Mutational analysis of a minibinder against an ATP-grasp protein

An arginine projecting from a helix, beside an exposed strand edge, distinguished the binding site on this ATP-grasp domain-containing protein from Nostocales. All structures and binding effects described here were predicted by computation, and none was measured.

Target sequence: MNPILLSHWLPICDRAQLAYIPATIGPKVKIDEIYRFLEGLGDTPTLDRAYLWLRQHYQPRHTIWRWDCCSTETLKSTMAQSYPRTLPTLEFEFDEPRFIAVLEQLERSQETSVCVLLRPWVKAKLEANYPVEFRAFAFGEGIAVSSYYARRPLPAAYRETALQVRRLTEQLAAHTPIPSFSADFLLAEDGNLLFLEGGLGFTRGGLVNPCCFHGEPKPGAIALSFESYGLQS

Starting sequence of the 81-residue minibinder: MIVIIRYEDYSVVLFFDGGDIIVLEINGFEIIIFDDDDDDDEVIIIIIDPDGNVYVLDNLDEDDEEVTITLSDDGVDIEVD

This is the structural model for those sequences.
């Protein structure tokens, strides 16, 4: 199982009986063709096929698309400013530092291709015009949950929602082959918690910020440190 | 504010700056950290041990305190600096 591929999580959610946002799995795109496209080179038939598939199946106002390995920058940028009042139009995006880093991780895992996905747009419960989301982290010894993307304090009543996310993450962990991972959950407008996506965990002695995975620790940062007997001082 | 949870041979360090709700579960202990709705600078920490005993820390200022929570078979030991 590769934890950065959303399609690998969906069967696990089914076995664990977790609610999740479904995805239609589209064509595979060769990673080499993505790099050729970025270099201005032609001969990208699998990339071209994926674009045509998205144009054929994308439904404005009802669907979003993503790579199997990460969401698009247009969606993230829209959510970071405010929850979108209309869905983004279909645009085919590649040139993002995060996307390139994730492709390099896929190549280290000996992956040669990546799918495009289509998902229904799910209306989230909003607080201060932002979706209520949580990032959970399973690390073998326990489970940590933090609210995610909040720009303002969440009302304390959401403690019960965070506790439910912890229980769902425990349930998910019982069905994964990996001991350390992250899992994002969206609170839908109807009150259902939906698995949104999974991701990399951390190793013992690592530092992880649920709100800032590749940066300095921020509010909600989680660090796991060890004091081994006789060896750390 | 820094919250340090010690259990056996390791610790979990949380950097809490308000606004978020954090839940941490380790070996049947559950720790919940959040801002008070009515006092925007007050942090509340709730600890529930495996037997269901509840410990509440309130009136914590998120700007200048370090909280160490040691979890063991003997219970919960709390130090605020």
């Amino acid at each position: 199982m590769n934890p950065i591929l959303l399609s690998h999580w969906l069967p696990i959610c089914d076995r664990a009986q977790l609610a999740y946002i479904p995805a239609t799995i589209g064509p595979k795109v060769k990673i080499d063709e993505i790099y050729r496209f970025l270099e201005g080179l032609g001969d990208t038939p699998t990339l071209d096929r994926a674009y045509l598939w998205l144009r054929q199946h994308y439904q404005p106002r009802h669907t979003i698309w993503r790579w199997d390995c990460c969401s698009t920058e247009t969606l993230k940028s829209t959510m970071a400013q405010s929850y979108p009042r209309t869905l983004p139009t279909l645009e085919f995006e590649f040139d993002e530092p995060r996307f390139i880093a994730v492709l390099e991780q896929l190549e280290r895992s000996q992956e040669t291709s990546v799918c495009v996905l289509l998902r229904p747009w799910v209306k989230a419960k909003l607080e201060a015009n932002y979706p209520v989301e949580f990032r959970a982290f399973a690390f073998g010894e326990g489970i940590a949950v933090s609210s995610y993307y909040a720009r303002r304090p969440l009302p304390a009543a959401y403690r019960e929602t965070a506790l439910q996310v912890r229980r769902l993450t425990e349930q998910l962990a019982a069905h994964t082959p990996i001991p350390s991972f992250s899992a994002d959950f969206l609170l839908a407008e109807d009150g259902n918690l939906l698995f949104l996506e999974g991701g990399l965990g951390f190793t013992r002695g690592g530092l992880v910020n649920p709100c800032c995975f590749h940066g300095e620790p921020k509010p909600g940062a989680i660090a796991l440190s060890f004091e081994s007997y006789g060896l750390q001082s | 504010m820094i919250v340090i949870i010690r259990y056996e041979d390791y610790s979990v360090v949380l950097f809490f700056d308000g606004g978020d709700i954090i839940v941490l579960e380790i070996n049947g202990f559950e720790i919940i950290i959040f801002d008070d709705d009515d006092d925007d600078d007050e942090v509340i920490i709730i600890i529930i041990d495996p037997d269901g005993n509840v410990y509440v820390l309130d009136n914590l200022d998120e700007d200048d305190e370090e909280v160490t929570i040691t979890l063991s078979d003997d219970g919960v030991d709390i130090e605020v600096d």

That arginine, target Arg166, formed a salt bridge with Glu30 in the binder's fourth strand. The binder's third strand paired with target residues Ile143 to Ser147, and its second strand ran along target Gly220 to Glu227. At each step a script mutated the incumbent, the best design so far.

Step 1 changed binder aspartate 20 to alanine and aspartate 35 to tyrosine, and predicted affinity fell sharply. Loop residue Asp20 had hydrogen-bonded to target Ser147, while Asp35 in the fourth strand had grazed target Pro153 and Ala156. The variant could not be placed reliably, leaving the responsible mutation unidentified.

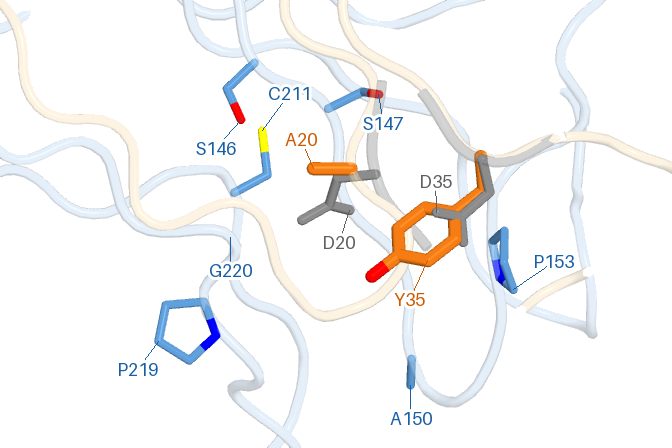
Aspartate 20 to alanine and aspartate 35 to tyrosine, with old side chains gray, new ones orange, and target residues including Ser147 and Pro153 blue. Each close-up shows one of several predicted models, with close polar atoms joined by dashes; some don't hold up in repeat predictions, and the text doesn't count them.

In step 2, isoleucine 32 to leucine and aspartate 37 to leucine greatly lowered predicted affinity. Binder Ile32 had rested on target Arg159 and Leu163, and loop residue Asp37 had hydrogen-bonded to the backbone of target Ala156. Leucine's side chain cannot make that bond, a possible cause, although no dependable complex emerged to check it.

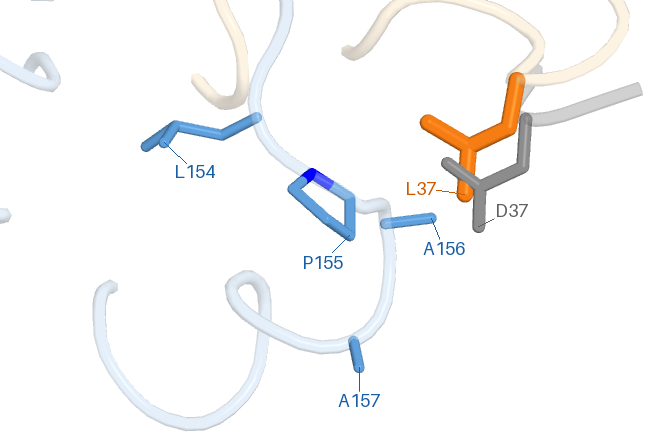
Aspartate 37 to leucine, overlaid on the earlier pose near target Pro155 and Ala156.

Leucine 14 to glutamine and glutamate 30 to alanine, in step 3, produced a steep fall in predicted affinity and an uncertain binding mode. The first put a polar group where the binder had met target Ile222, and the second removed the partner of target Arg166. Either could have contributed.

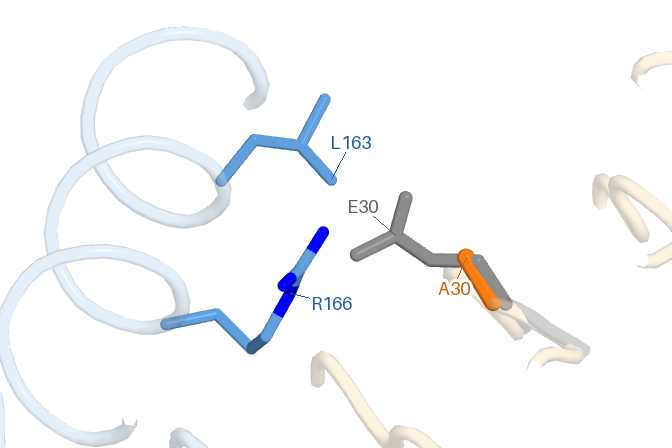
Glutamate 30 to alanine, overlaid on the earlier pose near target Leu163 and Arg166.

Step 4 changed leucine 14 to isoleucine and isoleucine 22 to phenylalanine, and predicted affinity rose. In the binder's third strand, Ile22 had scarcely reached the target, whereas Phe22 lay against target Ala144, Val145, Ser146 and Ile222. Contact at position 14 loosened, and binder Arg6 gained contact with target Tyr229. The ring plausibly filled space between two target strands, though it was not tested alone. This variant became the incumbent.

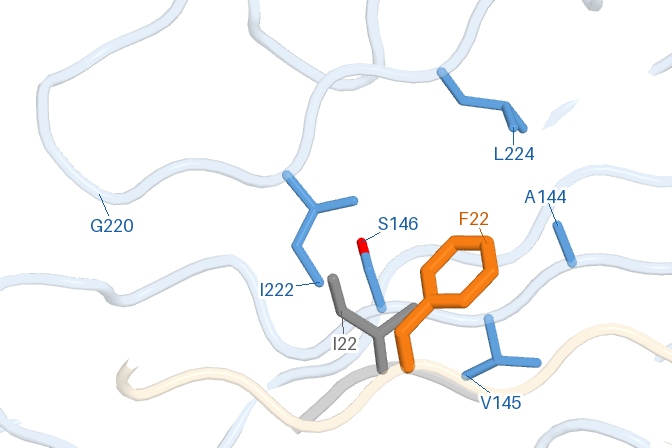
Isoleucine 22 to phenylalanine, with target Ala144, Val145, Ser146 and Ile222.

With valine 23 to phenylalanine and phenylalanine 34 to tyrosine in step 5, predicted affinity dropped far below the incumbent's. Binder Val23 had fitted against target Ala162, Leu163 and Arg166, and Phe34 against target Ala156 and Arg159. The larger side chains may have crowded this helix, but the modelled complex was too uncertain to show it.

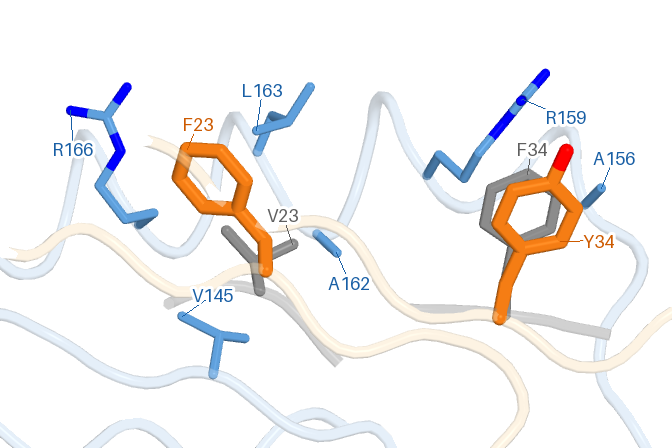
Valine 23 to phenylalanine and phenylalanine 34 to tyrosine, overlaid on the earlier pose near target Arg159 and Ala162.

In step 6, glutamate 25 to tyrosine and valine 54 to glutamate raised predicted affinity. Like the glutamate before it, binder Tyr25 made a backbone hydrogen bond with target Ile143 and leaned on target Arg166. Position 54, in the sixth strand, had no persistent target contact in either form. The contacts therefore did not explain the gain. Both mutations were carried forward.

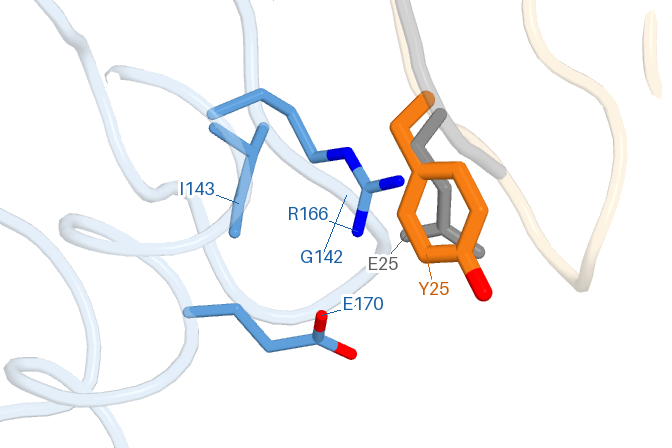
Glutamate 25 to tyrosine, with target Ile143, Arg166 and Glu170.

Step 7 introduced isoleucine 14 to phenylalanine and aspartate 17 to glutamate, leaving predicted affinity about level. Binder Phe14 reached target Gly220 and Ile222, but loop position 17 lost its contacts with target Pro219 and Gly220, including a hydrogen bond, and binder Phe22 lost target Val145. Gains and losses may have cancelled, and the incumbent stayed.

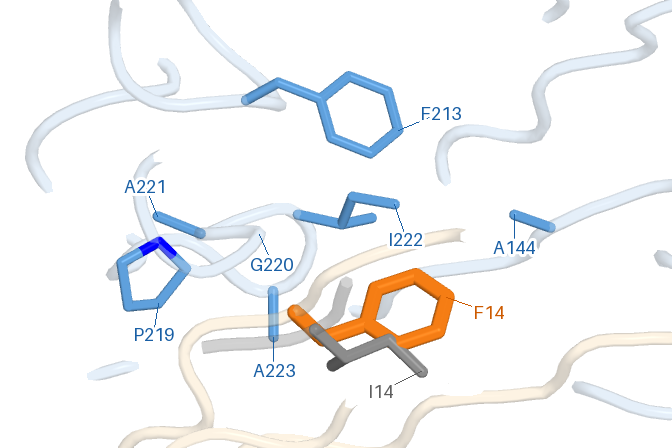
Isoleucine 14 to phenylalanine, with target Gly220 and Ile222.

After aspartate 9 to proline and leucine 24 to asparagine in step 8, predicted affinity fell steeply. The incumbent's Asp9 had made a backbone hydrogen bond with target Tyr229, and its Leu24 had covered target Phe139 and Ala144. No trustworthy arrangement was found. Proline could have disturbed the backbone pairing, or polar asparagine could have suited the hydrophobic patch poorly.

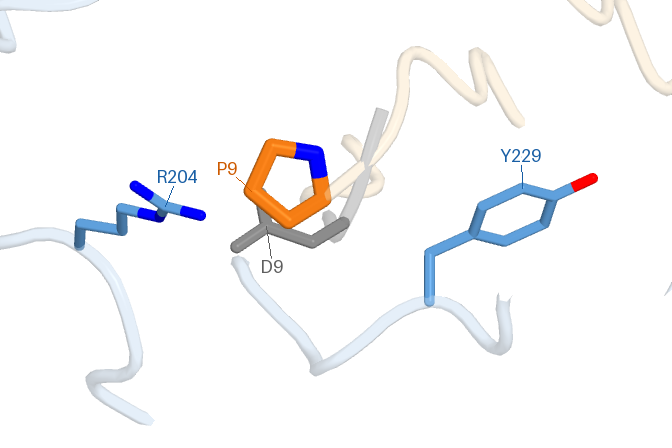
Aspartate 9 to proline, overlaid on the earlier pose near target Arg204 and Tyr229.

Tyrosine 10 to leucine and aspartate 17 to phenylalanine, in step 9, made little difference to predicted affinity. Binder Leu10 retained target Phe226 but lost Glu141, while binder Phe17 retained target Pro219 without the hydrogen bond to Gly220. Neither original side chain appeared essential, and neither mutation was kept.

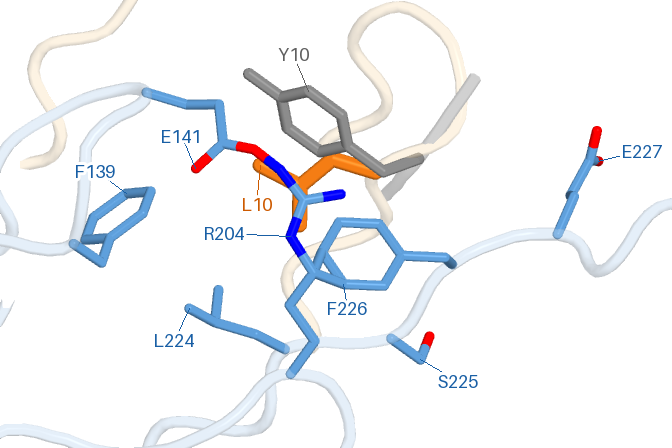
Tyrosine 10 to leucine, with target Glu141 and Phe226.

Step 10 changed phenylalanine 22 to proline and isoleucine 26 to lysine, with a large fall in predicted affinity and no reliable placement. Binder Phe22 had touched five target residues, by now including Leu224, whereas Ile26 had only brushed target Phe139, Glu141 and Gly142. Proline seemed the likelier cause, since it removed the aromatic ring and tends to disrupt strands.

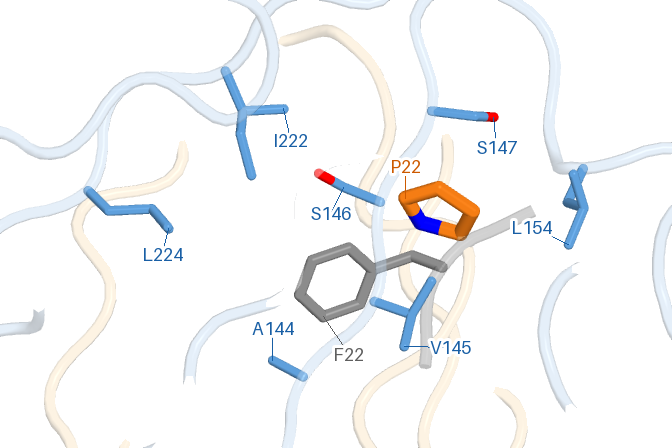
Phenylalanine 22 to proline, with target Ala144, Ser146, Ile222 and Leu224.

In step 11, arginine 6 to valine and isoleucine 14 to valine left predicted affinity essentially unchanged. The binder's first strand lost its contact from position 6 to target Tyr229, and position 14 lost its light contact with target Ile222 to Leu224. These contacts appeared dispensable. The incumbent was retained.

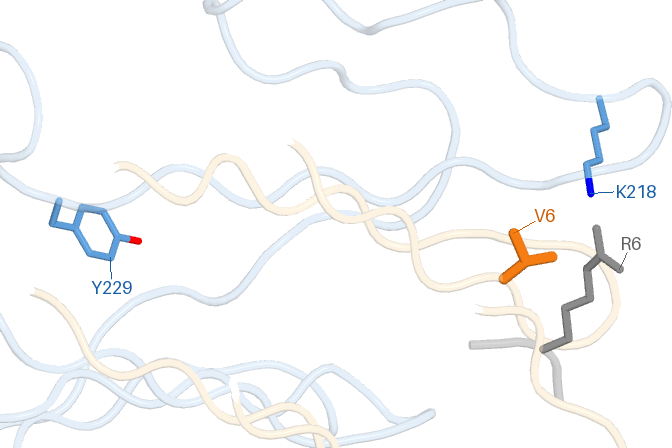
Arginine 6 to valine, with target Lys218 and Tyr229.

Phenylalanine 22 to leucine and glutamate 30 to arginine followed in step 12, and predicted affinity fell markedly. Leucine offered less surface to span target Ala144 and Ile222, while arginine replaced the salt-bridge partner of target Arg166 with a like charge. Both were plausible causes, which the poorly defined complex could not separate.

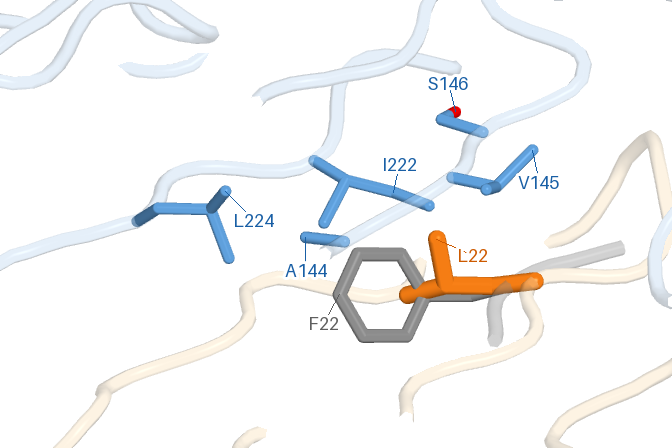
Phenylalanine 22 to leucine, overlaid on the earlier pose near target Ala144 and Ile222.

Step 13 combined glycine 19 to isoleucine with glutamate 30 to tryptophan and gave much lower predicted affinity. Binder position 19 lost its backbone hydrogen bond with target Leu154 and met target Pro210 and Ile222 instead, while binder Asp20 gained target Pro153 and Leu154. This suggested a loop rearranged by the loss of flexible glycine. Binder Trp30 lay against target Leu163 and Arg166 but could form no salt bridge, so both mutations may have contributed.

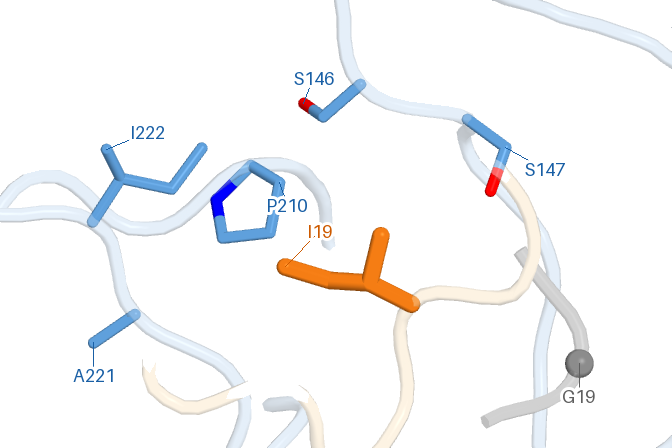
Glycine 19 to isoleucine near target Pro210 and Ile222, with the old binder overlaid on the new pose.

With aspartate 20 to methionine and glutamate 30 to glutamine in step 14's place-matched neighbours still untested, step 14 changed isoleucine 21 to arginine and leucine 24 to asparagine, and predicted affinity fell heavily. Binder Ile21 had nestled among target Leu154, Tyr158 and Arg159, and Leu24 against target Phe139 and Ala144. Charged or polar groups probably suited these surfaces poorly, though no credible complex was obtained.

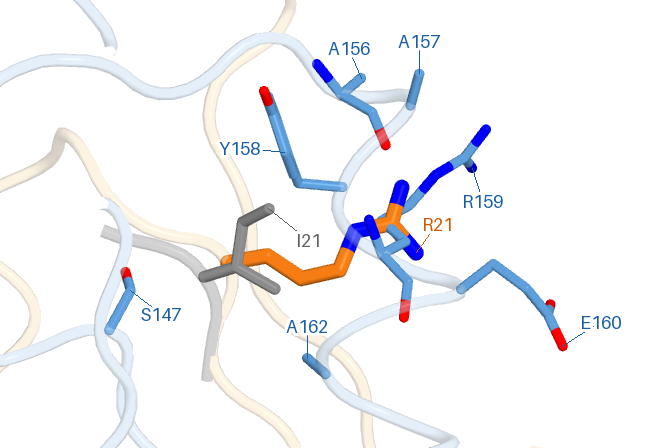
Isoleucine 21 to arginine, overlaid on the earlier pose near target Tyr158 and Arg159.

Under aspartate 20 to methionine and glutamate 30 to glutamine in step 15, predicted affinity held steady. Binder Met20 settled against target Gly220, where Asp20 had made only glancing contact. Binder Gln30 kept target Leu163 and exchanged the salt bridge to Arg166 for a hydrogen bond, suggesting that a neutral polar partner could suffice. The incumbent remained.

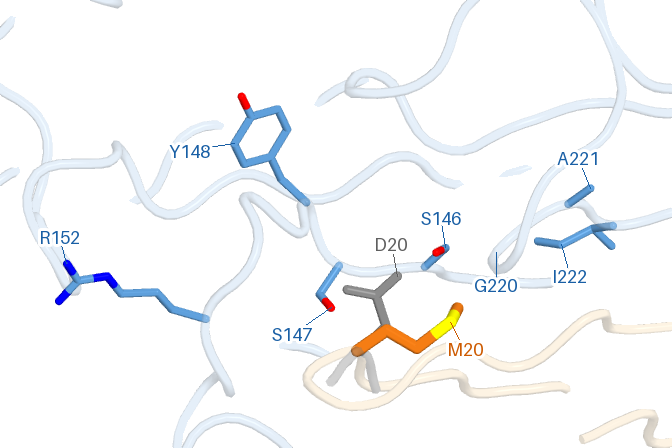
Aspartate 20 to methionine, with target Ser147, Gly220 and Ile222.

In step 16, phenylalanine 15 to tryptophan and glutamate 30 to tryptophan sent predicted affinity far down. Binder Phe15 had rested on target Pro217, and Glu30 had paired with target Arg166. Added bulk or loss of the polar partner may have been responsible, but the binder's position was unresolved.

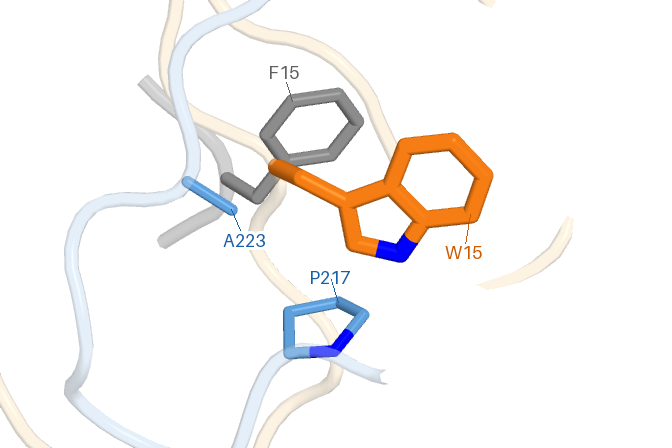
Phenylalanine 15 to tryptophan, overlaid on the earlier pose near target Pro217 and Ala223.

Step 17 changed aspartate 20 to proline and glutamate 30 to aspartate, and predicted affinity rose. Binder Pro20 sat against target Ile222, and the shorter Asp30 preserved both the contact with target Leu163 and the salt bridge to Arg166. Binder Tyr25 gained packing with target Ile143 and Glu170 and a hydrogen bond to the latter. These contacts or a stiffer loop could explain the rise, with neither mutation isolated. The variant became the incumbent.

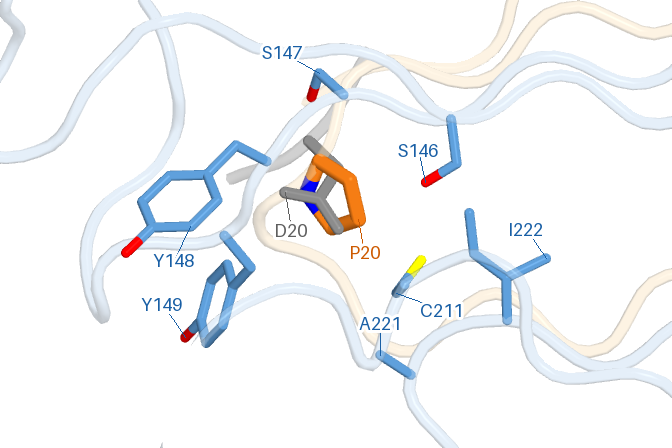
Aspartate 20 to proline, with target Ser146, Ser147 and Ile222.

Valine 12 to isoleucine and valine 13 to threonine, in step 18, scarcely moved predicted affinity. Binder Ile12 kept target Phe226 and traded Leu224 for Phe139. Binder Thr13 preserved the backbone hydrogen bond with target Ser225, as might be expected of a similarly branched residue. Neither mutation was adopted.

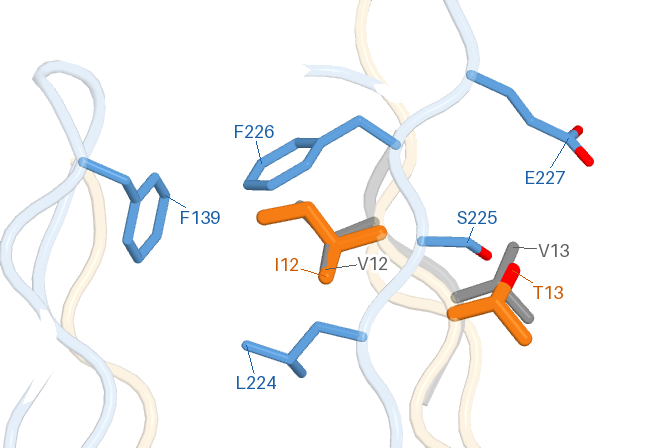
Valine 12 to isoleucine and valine 13 to threonine, with target Phe139, Leu224, Ser225 and Phe226.

The best design overall came from step 17, with predicted affinity far above the start. It carried Ile14, Pro20, Phe22, Tyr25, Asp30 and Glu54.

Final sequence: MIVIIRYEDYSVVIFFDGGPIFVLYINGFDIIIFDDDDDDDEVIIIIIDPDGNEYVLDNLDEDDEEVTITLSDDGVDIEVD

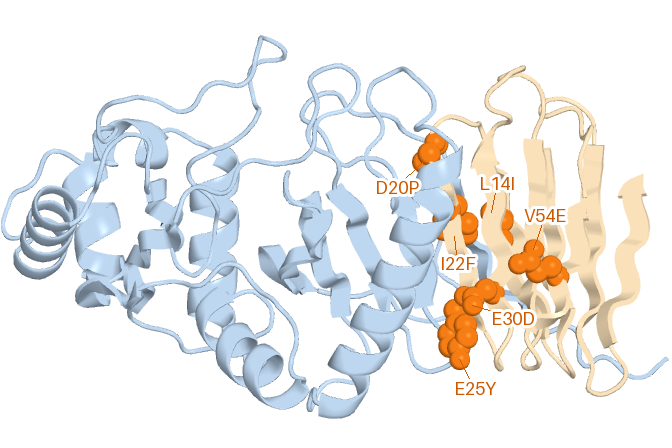
The final complex, with the target pale blue, the binder pale orange and side chains differing from the start as orange spheres.

The predictions favored a binder that paired backbones with two target strands. In the final complex, binder positions 21, 23 and 25 bonded to target Ser147, Val145 and Ile143. Binder positions 9, 11, 13 and 15 bonded to target Tyr229, Glu227, Ser225 and Ala223, about two residues along from their starting partners.

On this framework, the preferred side chains were aliphatic at binder positions 21, 23 and 24, with phenylalanine at 22 spanning both target strands and tyrosine at 25 reaching target Glu170. Position 30 did best with an acid or a neutral amide facing target Arg166. Glycine and proline suited the loop at 19 and 20, while binder Ile32, Phe34 and Asp37 lined the target helix. Positions 6, 10, 12, 13, 14 and 17 tolerated at least some substitution.

The predictions disfavored variants with polar residues at 21 or 24, proline or leucine at 22, added bulk at 19 or 23, or alanine, arginine or tryptophan at 30. Because every mutation came with a partner, these preferences remained inferences about the individual positions.